The target is the bacterial motility quorum-sensing regulator MqsR.

Target sequence: MEKRRAHYDLRAIQAQMSTVAGLRMTVTARHDALRAGVSLQAAVSIIQTLDQTCFYKSMTTHRSHDVWQDVYHGSWRGRMLYIKFQQDATGYFTISFKDI

Starting nanobody, numbered sequentially along the chain: EVQLVESGGGLVQPGGSLRLSCAASGRTFDIQKMGWFRQAPGKGRELVASINWLTGNTYYPDSVEGRFTISRDNAKRMVYLQMNSLRAEDTAVYYCAALAIYEDSGPKRYWGQGTQVTVSS

All structures and effects on binding here are computed rather than measured, and they may be mistaken.

Round 1 makes the nanobody substitutions N52Q and N57H in CDR2 and P107H in CDR3, and the variant underperforms the starting design in silico. Neither molecule settles into a reliable position on the target, so there are no contacts to explain the difference. The starting design is kept.

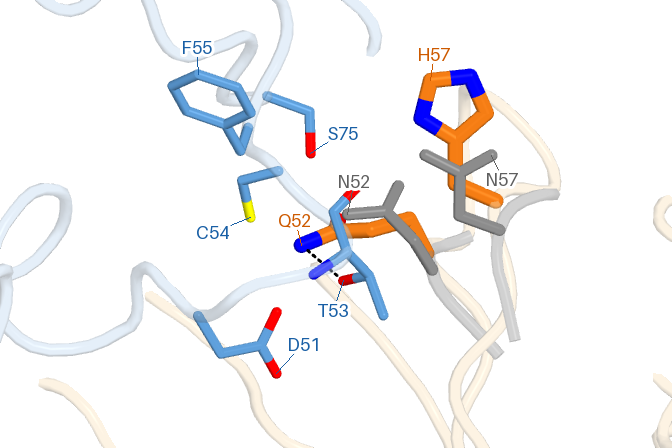
N52Q and N57H near target D51, T53, C54, F55 and S75, with old side chains in gray, new ones in orange and target residues in blue. Dashes in these pictures mark polar contacts in a single prediction; a bond that most other predictions lack is treated as absent in the text.

Round 2 combines K33S in CDR1, N52H in CDR2 and L99K in CDR3, and computed binding goes up sharply. A well-defined complex now appears. The binder's S33 hydrogen-bonds to target D51, a loop residue, while K99 forms a salt bridge with the same aspartate, rests against target T49 and hydrogen-bonds to its backbone. H52 lies against the target's helical T53 and C54 and hydrogen-bonds to the backbone of its H73.

A hydroxyl and a positive charge are natural partners for a carboxylate, which plausibly helps anchor the complex, although the three substitutions cannot be credited separately. All are carried forward in the best design so far.

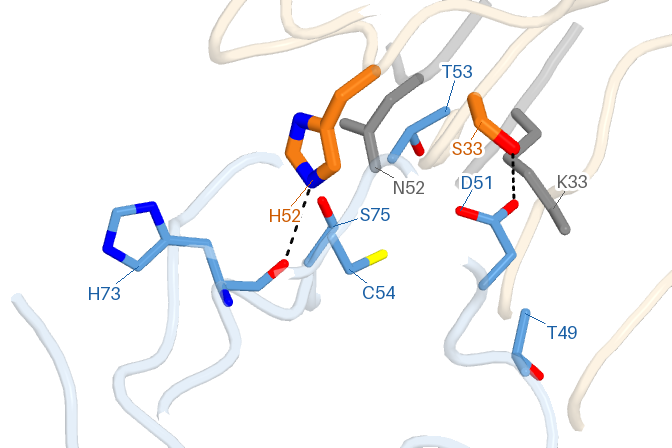
N52H and K33S with target T49, D51, T53, C54, H73 and S75.

In round 3, the single CDR2 substitution S50H is predicted to be strongly deleterious. The serine only grazes target T53, yet with histidine there is no longer a dependable binding position. A residue that makes little contact may still matter because it is small, and the ring probably has no room here. Serine stays.

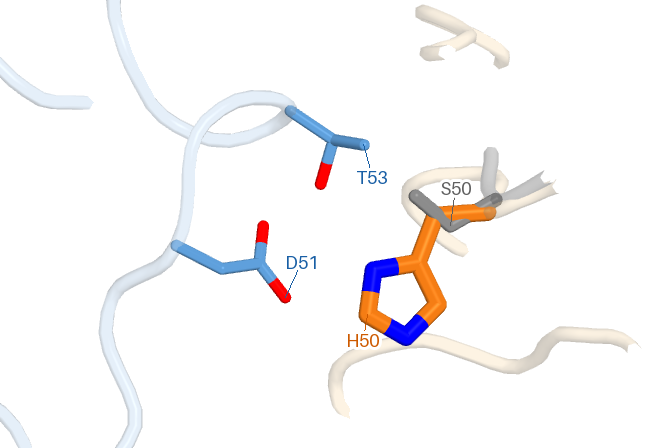
S50H beside target D51 and T53.

Round 4 tries S50T, I51M and Y59S, all in CDR2, and the result falls far below the best design so far in silico. T50 and the binder's N57 now press against target T53, while M51 remains as peripheral as the isoleucine. Y59 had rested on target Q52, and the serine hydrogen-bonds to it instead. Meanwhile the binder's Q32 loses its hold on target T49 and C54. That loss may outweigh the new contacts, and the set is dropped.

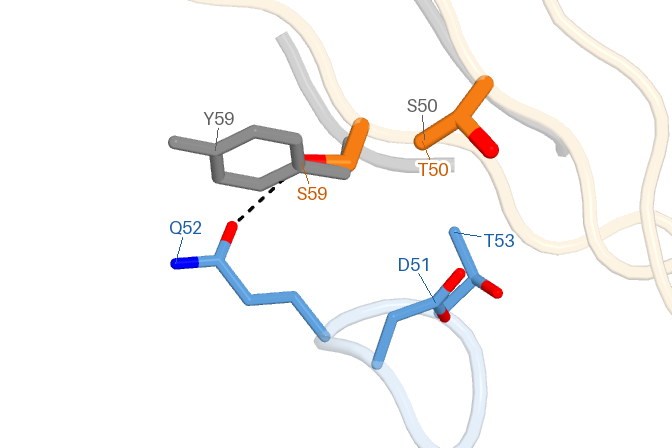
Y59S and S50T with target D51, Q52 and T53.

Round 5 introduces I101R and G106V in CDR3, which are expected to reduce affinity greatly. I101 had nestled among target I46, T49 and W76, and G106 had skimmed target S45. The variant cannot be placed reliably and is discarded. A long, charged arginine seems ill suited to that largely nonpolar patch, though replacing the flexible glycine could also be responsible.

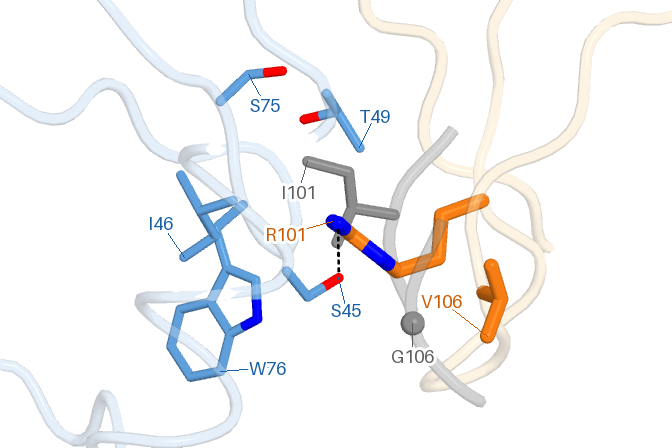
I101R and G106V with target S45, I46, T49, S75 and W76.

With F29H and S33R in CDR1 and I51Q in CDR2, round 6 sends computed binding steeply down. Before, F29 leaned on target R77, S33 bonded to target D51 and I51 hardly reached target T53. Now the model finds no clear arrangement. Arginine might seem a good match for an aspartate, but it may be too large for the serine's place. Its share of the effect is uncertain, and none of the three is kept.

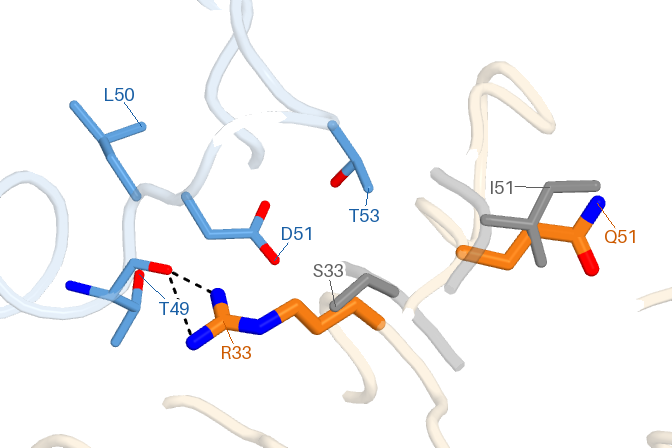
S33R and I51Q near target T49, L50, D51 and T53.

Round 7 makes one substitution in CDR3, Y102S, and it is predicted to be beneficial. The tyrosine only brushed target W76. With serine in its place, the backbones of binder residues 102 and 105 hydrogen-bond to S45 on the target helix. Removing an underused ring apparently lets the loop settle against that helix. This becomes the best design so far.

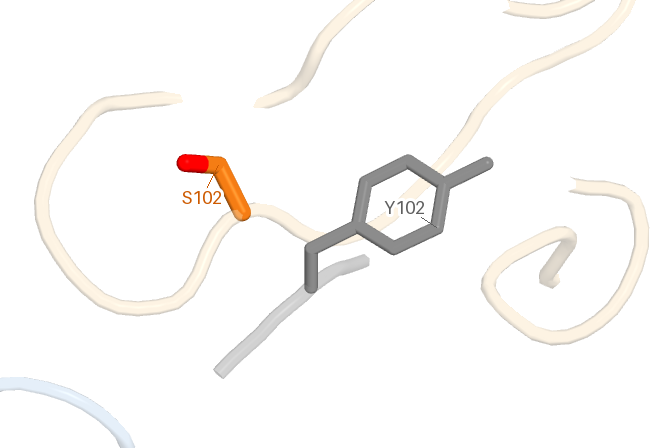
Y102S, with no target residue close enough to be drawn.

Round 8 adds I101V and R109Y in CDR3, and the pair outperforms the best design so far in silico. Valine covers the same target residues as the isoleucine it replaces: I46, T49, S75 and W76. Position 109 makes no lasting contact as either arginine or tyrosine. Around target S45, the side chain of binder S102 gains a hydrogen bond, and the backbone of G106 takes over from that of S105. The shorter valine may let the loop sit more snugly, but an indirect effect of Y109 is also possible. Both are carried forward.

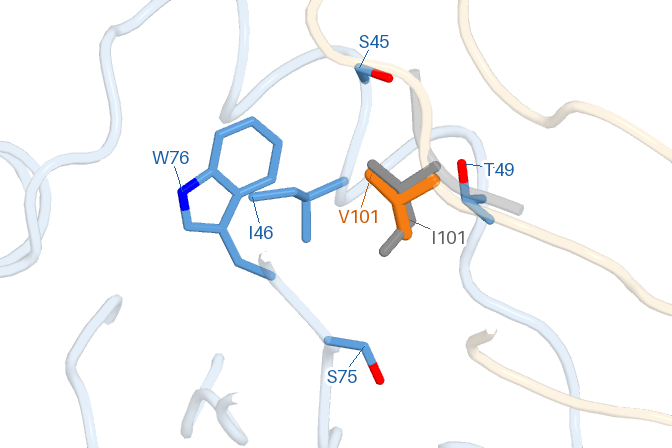
I101V among target S45, I46, T49, S75 and W76.

The CDR1 substitutions of round 9, F29W and S33T, are predicted to be neutral. Tryptophan gives up the phenylalanine's contact with target R77 but keeps the main-chain hydrogen bond to target G78. Threonine preserves the bond to target D51, fits against that residue and adds a bond to target T53. Either these differences are minor or they cancel, and neither substitution is adopted.

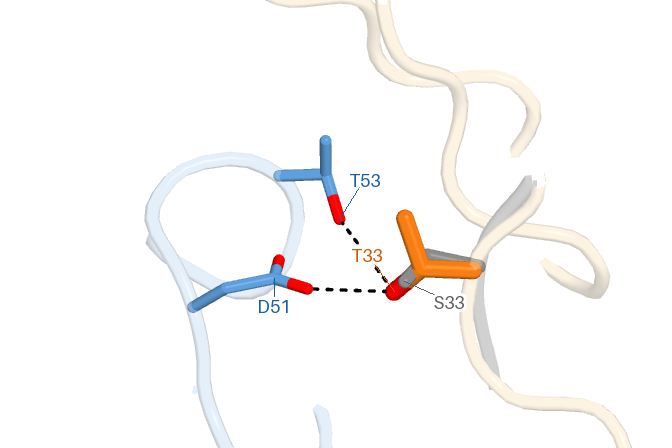
S33T with target D51 and T53.

Round 10 pairs L54K in CDR2 with D104N in CDR3, and computed binding goes down. L54 lies across R79 and M80 on a target strand. Lysine keeps M80 and reaches target G78, bonding to its backbone, but leaves R79. Position 104 stays at the fringe of target Q41 and S45. Elsewhere, binder T55, V101 and S102 lose interactions with target H73, S75 and S45, respectively. A positive charge beside an arginine is a plausible liability, and the pair is set aside.

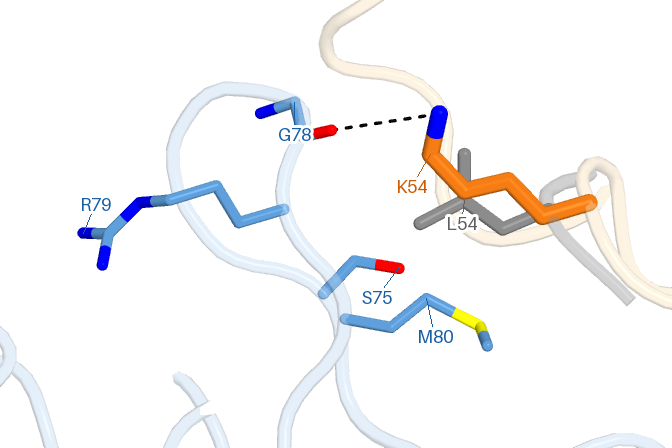
L54K with target S75, G78, R79 and M80.

In round 11, S33Y in CDR1 and Y59A in CDR2 are expected to reduce affinity severely. They replace the serine that bonds to target D51 and the ring that rests on target Q52, and no trustworthy complex remains. As with arginine, bulk at 33 is a likely problem. However, both variants that remove Y59 also fare badly, so the cause is unresolved. The best design so far stands.

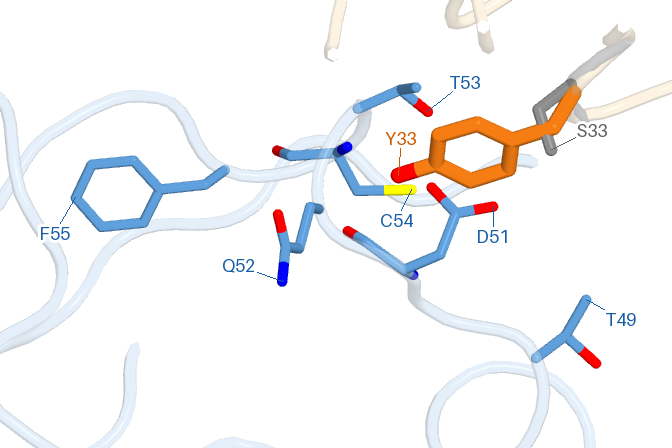
S33Y, laid onto the earlier design's pose, with target T49, D51, Q52, T53, C54 and F55.

Round 12 returns to S33T, now with I51V in CDR2, and computed binding is essentially unchanged. Threonine again bonds to target D51 and T53, and valine, like isoleucine, scarcely meets T53. Together with round 9, this suggests that either small hydroxyl side chain serves at 33. The variant is not carried forward.

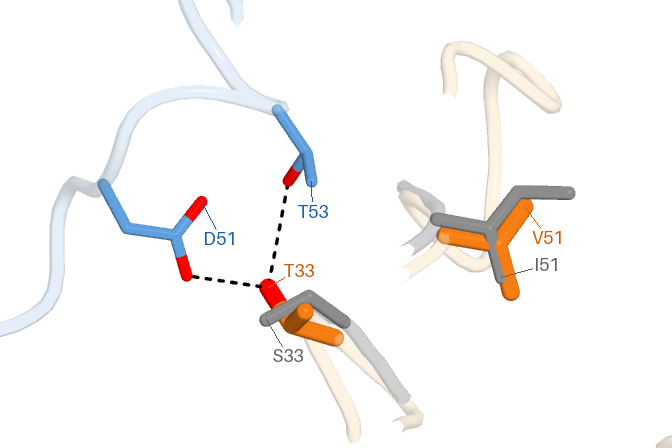
S33T and I51V near target D51 and T53.

D30R in CDR1, the only substitution in round 13, is predicted to be highly deleterious. The aspartate sits just within reach of target R77, and the arginine variant has no well-defined place on the target. With target R79 also nearby, reversing the charge probably turns attraction into repulsion, which can act without close contact. D30 is retained.

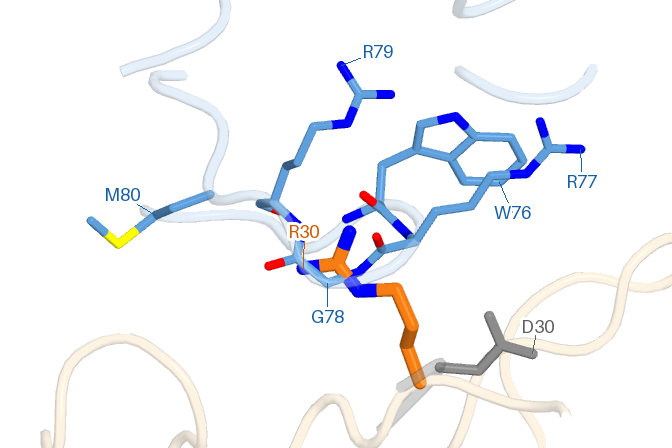
D30R, laid onto the earlier design's pose, with target W76, R77, G78, R79 and M80.

Round 14 tests L54I in CDR2 with A100G in CDR3, a combination that underperforms in silico. Isoleucine holds target M80 but not R79, and binder T55 again comes away from target H73. Position 100 remains marginal to target T49, while binder Q32 and K99 rearrange their contacts with target T49 and D51, and V101 gains one with target S45. Since isoleucine is as nonpolar as leucine, shape may matter at 54, though the glycine could contribute too. Both are dropped.

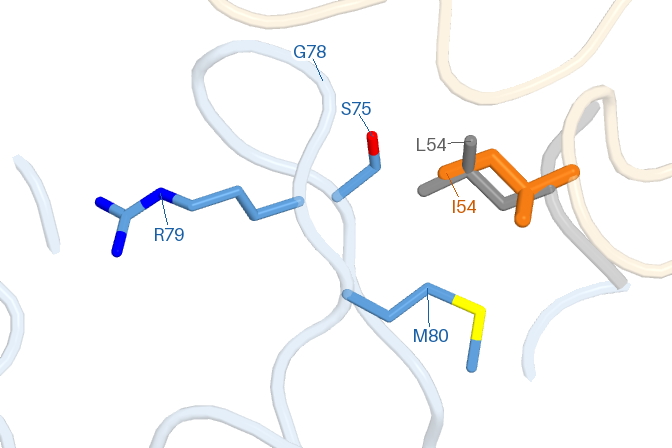
L54I with target S75, G78, R79 and M80.

Round 15 brings L54S in CDR2 and S105H in CDR3, which are expected to reduce affinity. Where S105 only skirted target S45, histidine lies against target Q41 and hydrogen-bonds to it, and binder V101 trades target S75 for S45. Serine at 54 keeps only target M80, however, and both the T55 contact with target H73 and the F29 bond to target G78 disappear. The gain on the helix seems not to repay these losses, so the pair is not kept.

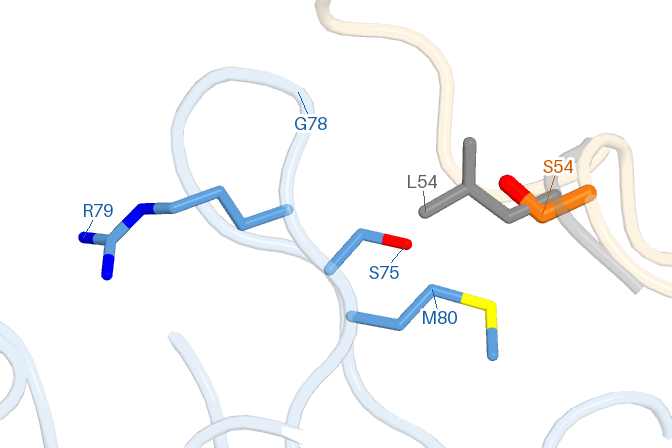
L54S with target S75, G78, R79 and M80.

In round 16, F29E in CDR1 and D104Y in CDR3 perform about level with the best design so far in silico. Glutamate, like tryptophan earlier, loses target R77 but preserves the main-chain bond to target G78, so the backbone appears to count for more than the side chain at 29. Y104 remains at the edge of target S45, whose hydrogen bonds shift from the binder's S102 side chain and G106 backbone to its S105 backbone. Neither substitution is adopted.

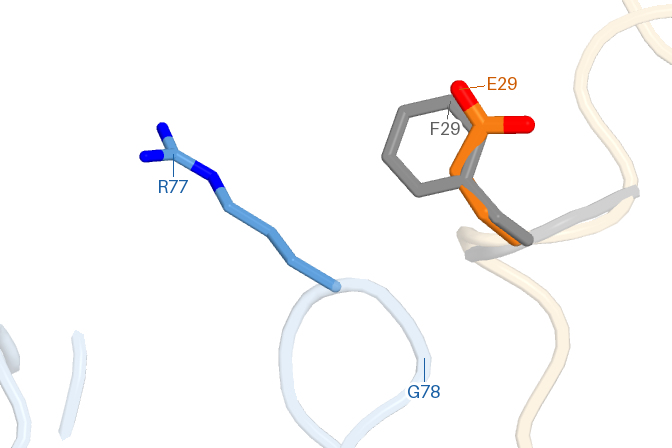
F29E beside target R77 and G78.

Round 17 makes I51T alone in CDR2, and it is predicted to be neutral. Both side chains make only glancing contact with target T53. The bond from binder G106 to target S45 lapses without evident cost, suggesting that it is dispensable. Isoleucine stays.

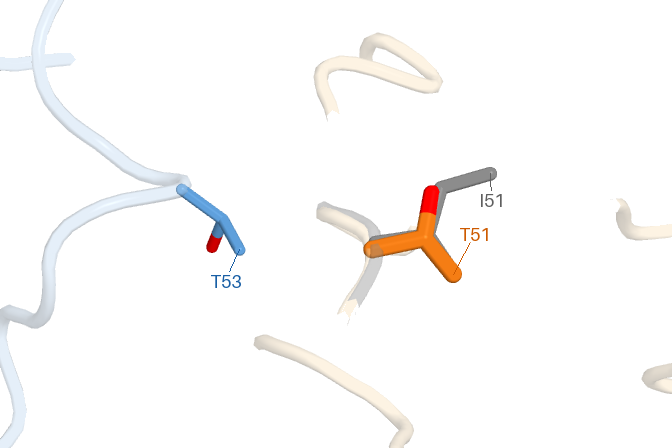
I51T near target T53.

Round 18 combines I51L and L54I in CDR2 with P107N in CDR3, and computed binding goes down markedly. L51 is still peripheral, and I54 again misses target R79 as binder T55 leaves target H73. P107 had sat against the target's helical Q48 and T49, whereas asparagine finds no stable partner. Binder V101 gains contact with target S45, but N57 loses a bond to the backbone of target F55, and K99 loses its salt bridge with target D51. The proline's rigid ring may help hold CDR3 in place, although its role is not isolated. The set is discarded.

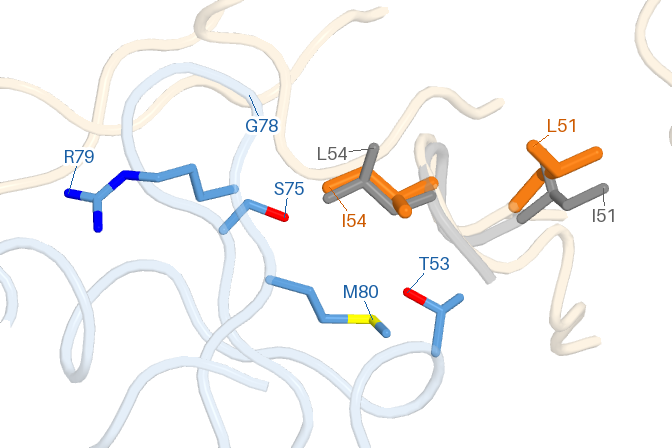
L54I and I51L with target T53, S75, G78, R79 and M80.

The best design overall is the one from round 8, carrying K33S, N52H, L99K, I101V, Y102S and R109Y. It far outperforms the start in silico and has a confidently modelled interface.

Final sequence: EVQLVESGGGLVQPGGSLRLSCAASGRTFDIQSMGWFRQAPGKGRELVASIHWLTGNTYYPDSVEGRFTISRDNAKRMVYLQMNSLRAEDTAVYYCAAKAVSEDSGPKYYWGQGTQVTVSS

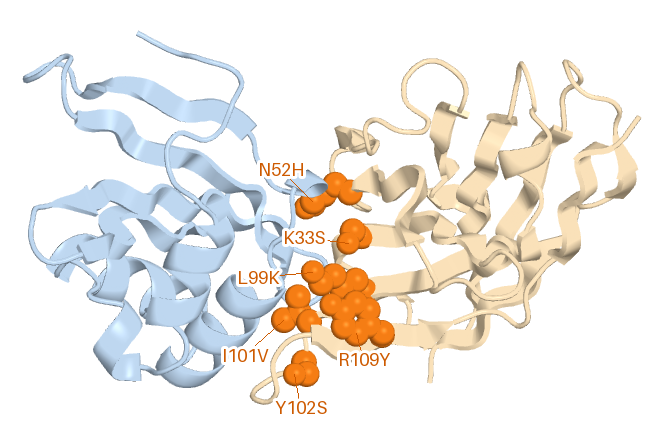
The whole final complex, with the target in pale blue, the binder in pale orange and side chains that differ from the start as orange spheres.

The predictions favor a binder that surrounds target D51 with a small hydroxyl side chain at 33, a lysine at 99 and the native Q32, while H52 covers target T53 and C54. They favor a compact nonpolar residue at 101 against target I46, T49 and W76, and serine over tyrosine at 102, where CDR3 meets target S45. Leucine is preferred at 54, across target R79 and M80, since every variant replacing it fares worse, though always alongside other substitutions. Y59 and P107 appear worth keeping against the target's helical residues, on similarly mixed evidence.

Near target R77, the favored design has acidic residues, D30 at a distance and E103 in a salt bridge, and arginine at 30 is to be avoided. So is bulk at 50 and probably at 33, and perhaps charge at 101. Positions 29, 51 and 104 accept some variation, but no replacement tried there brings a predicted gain.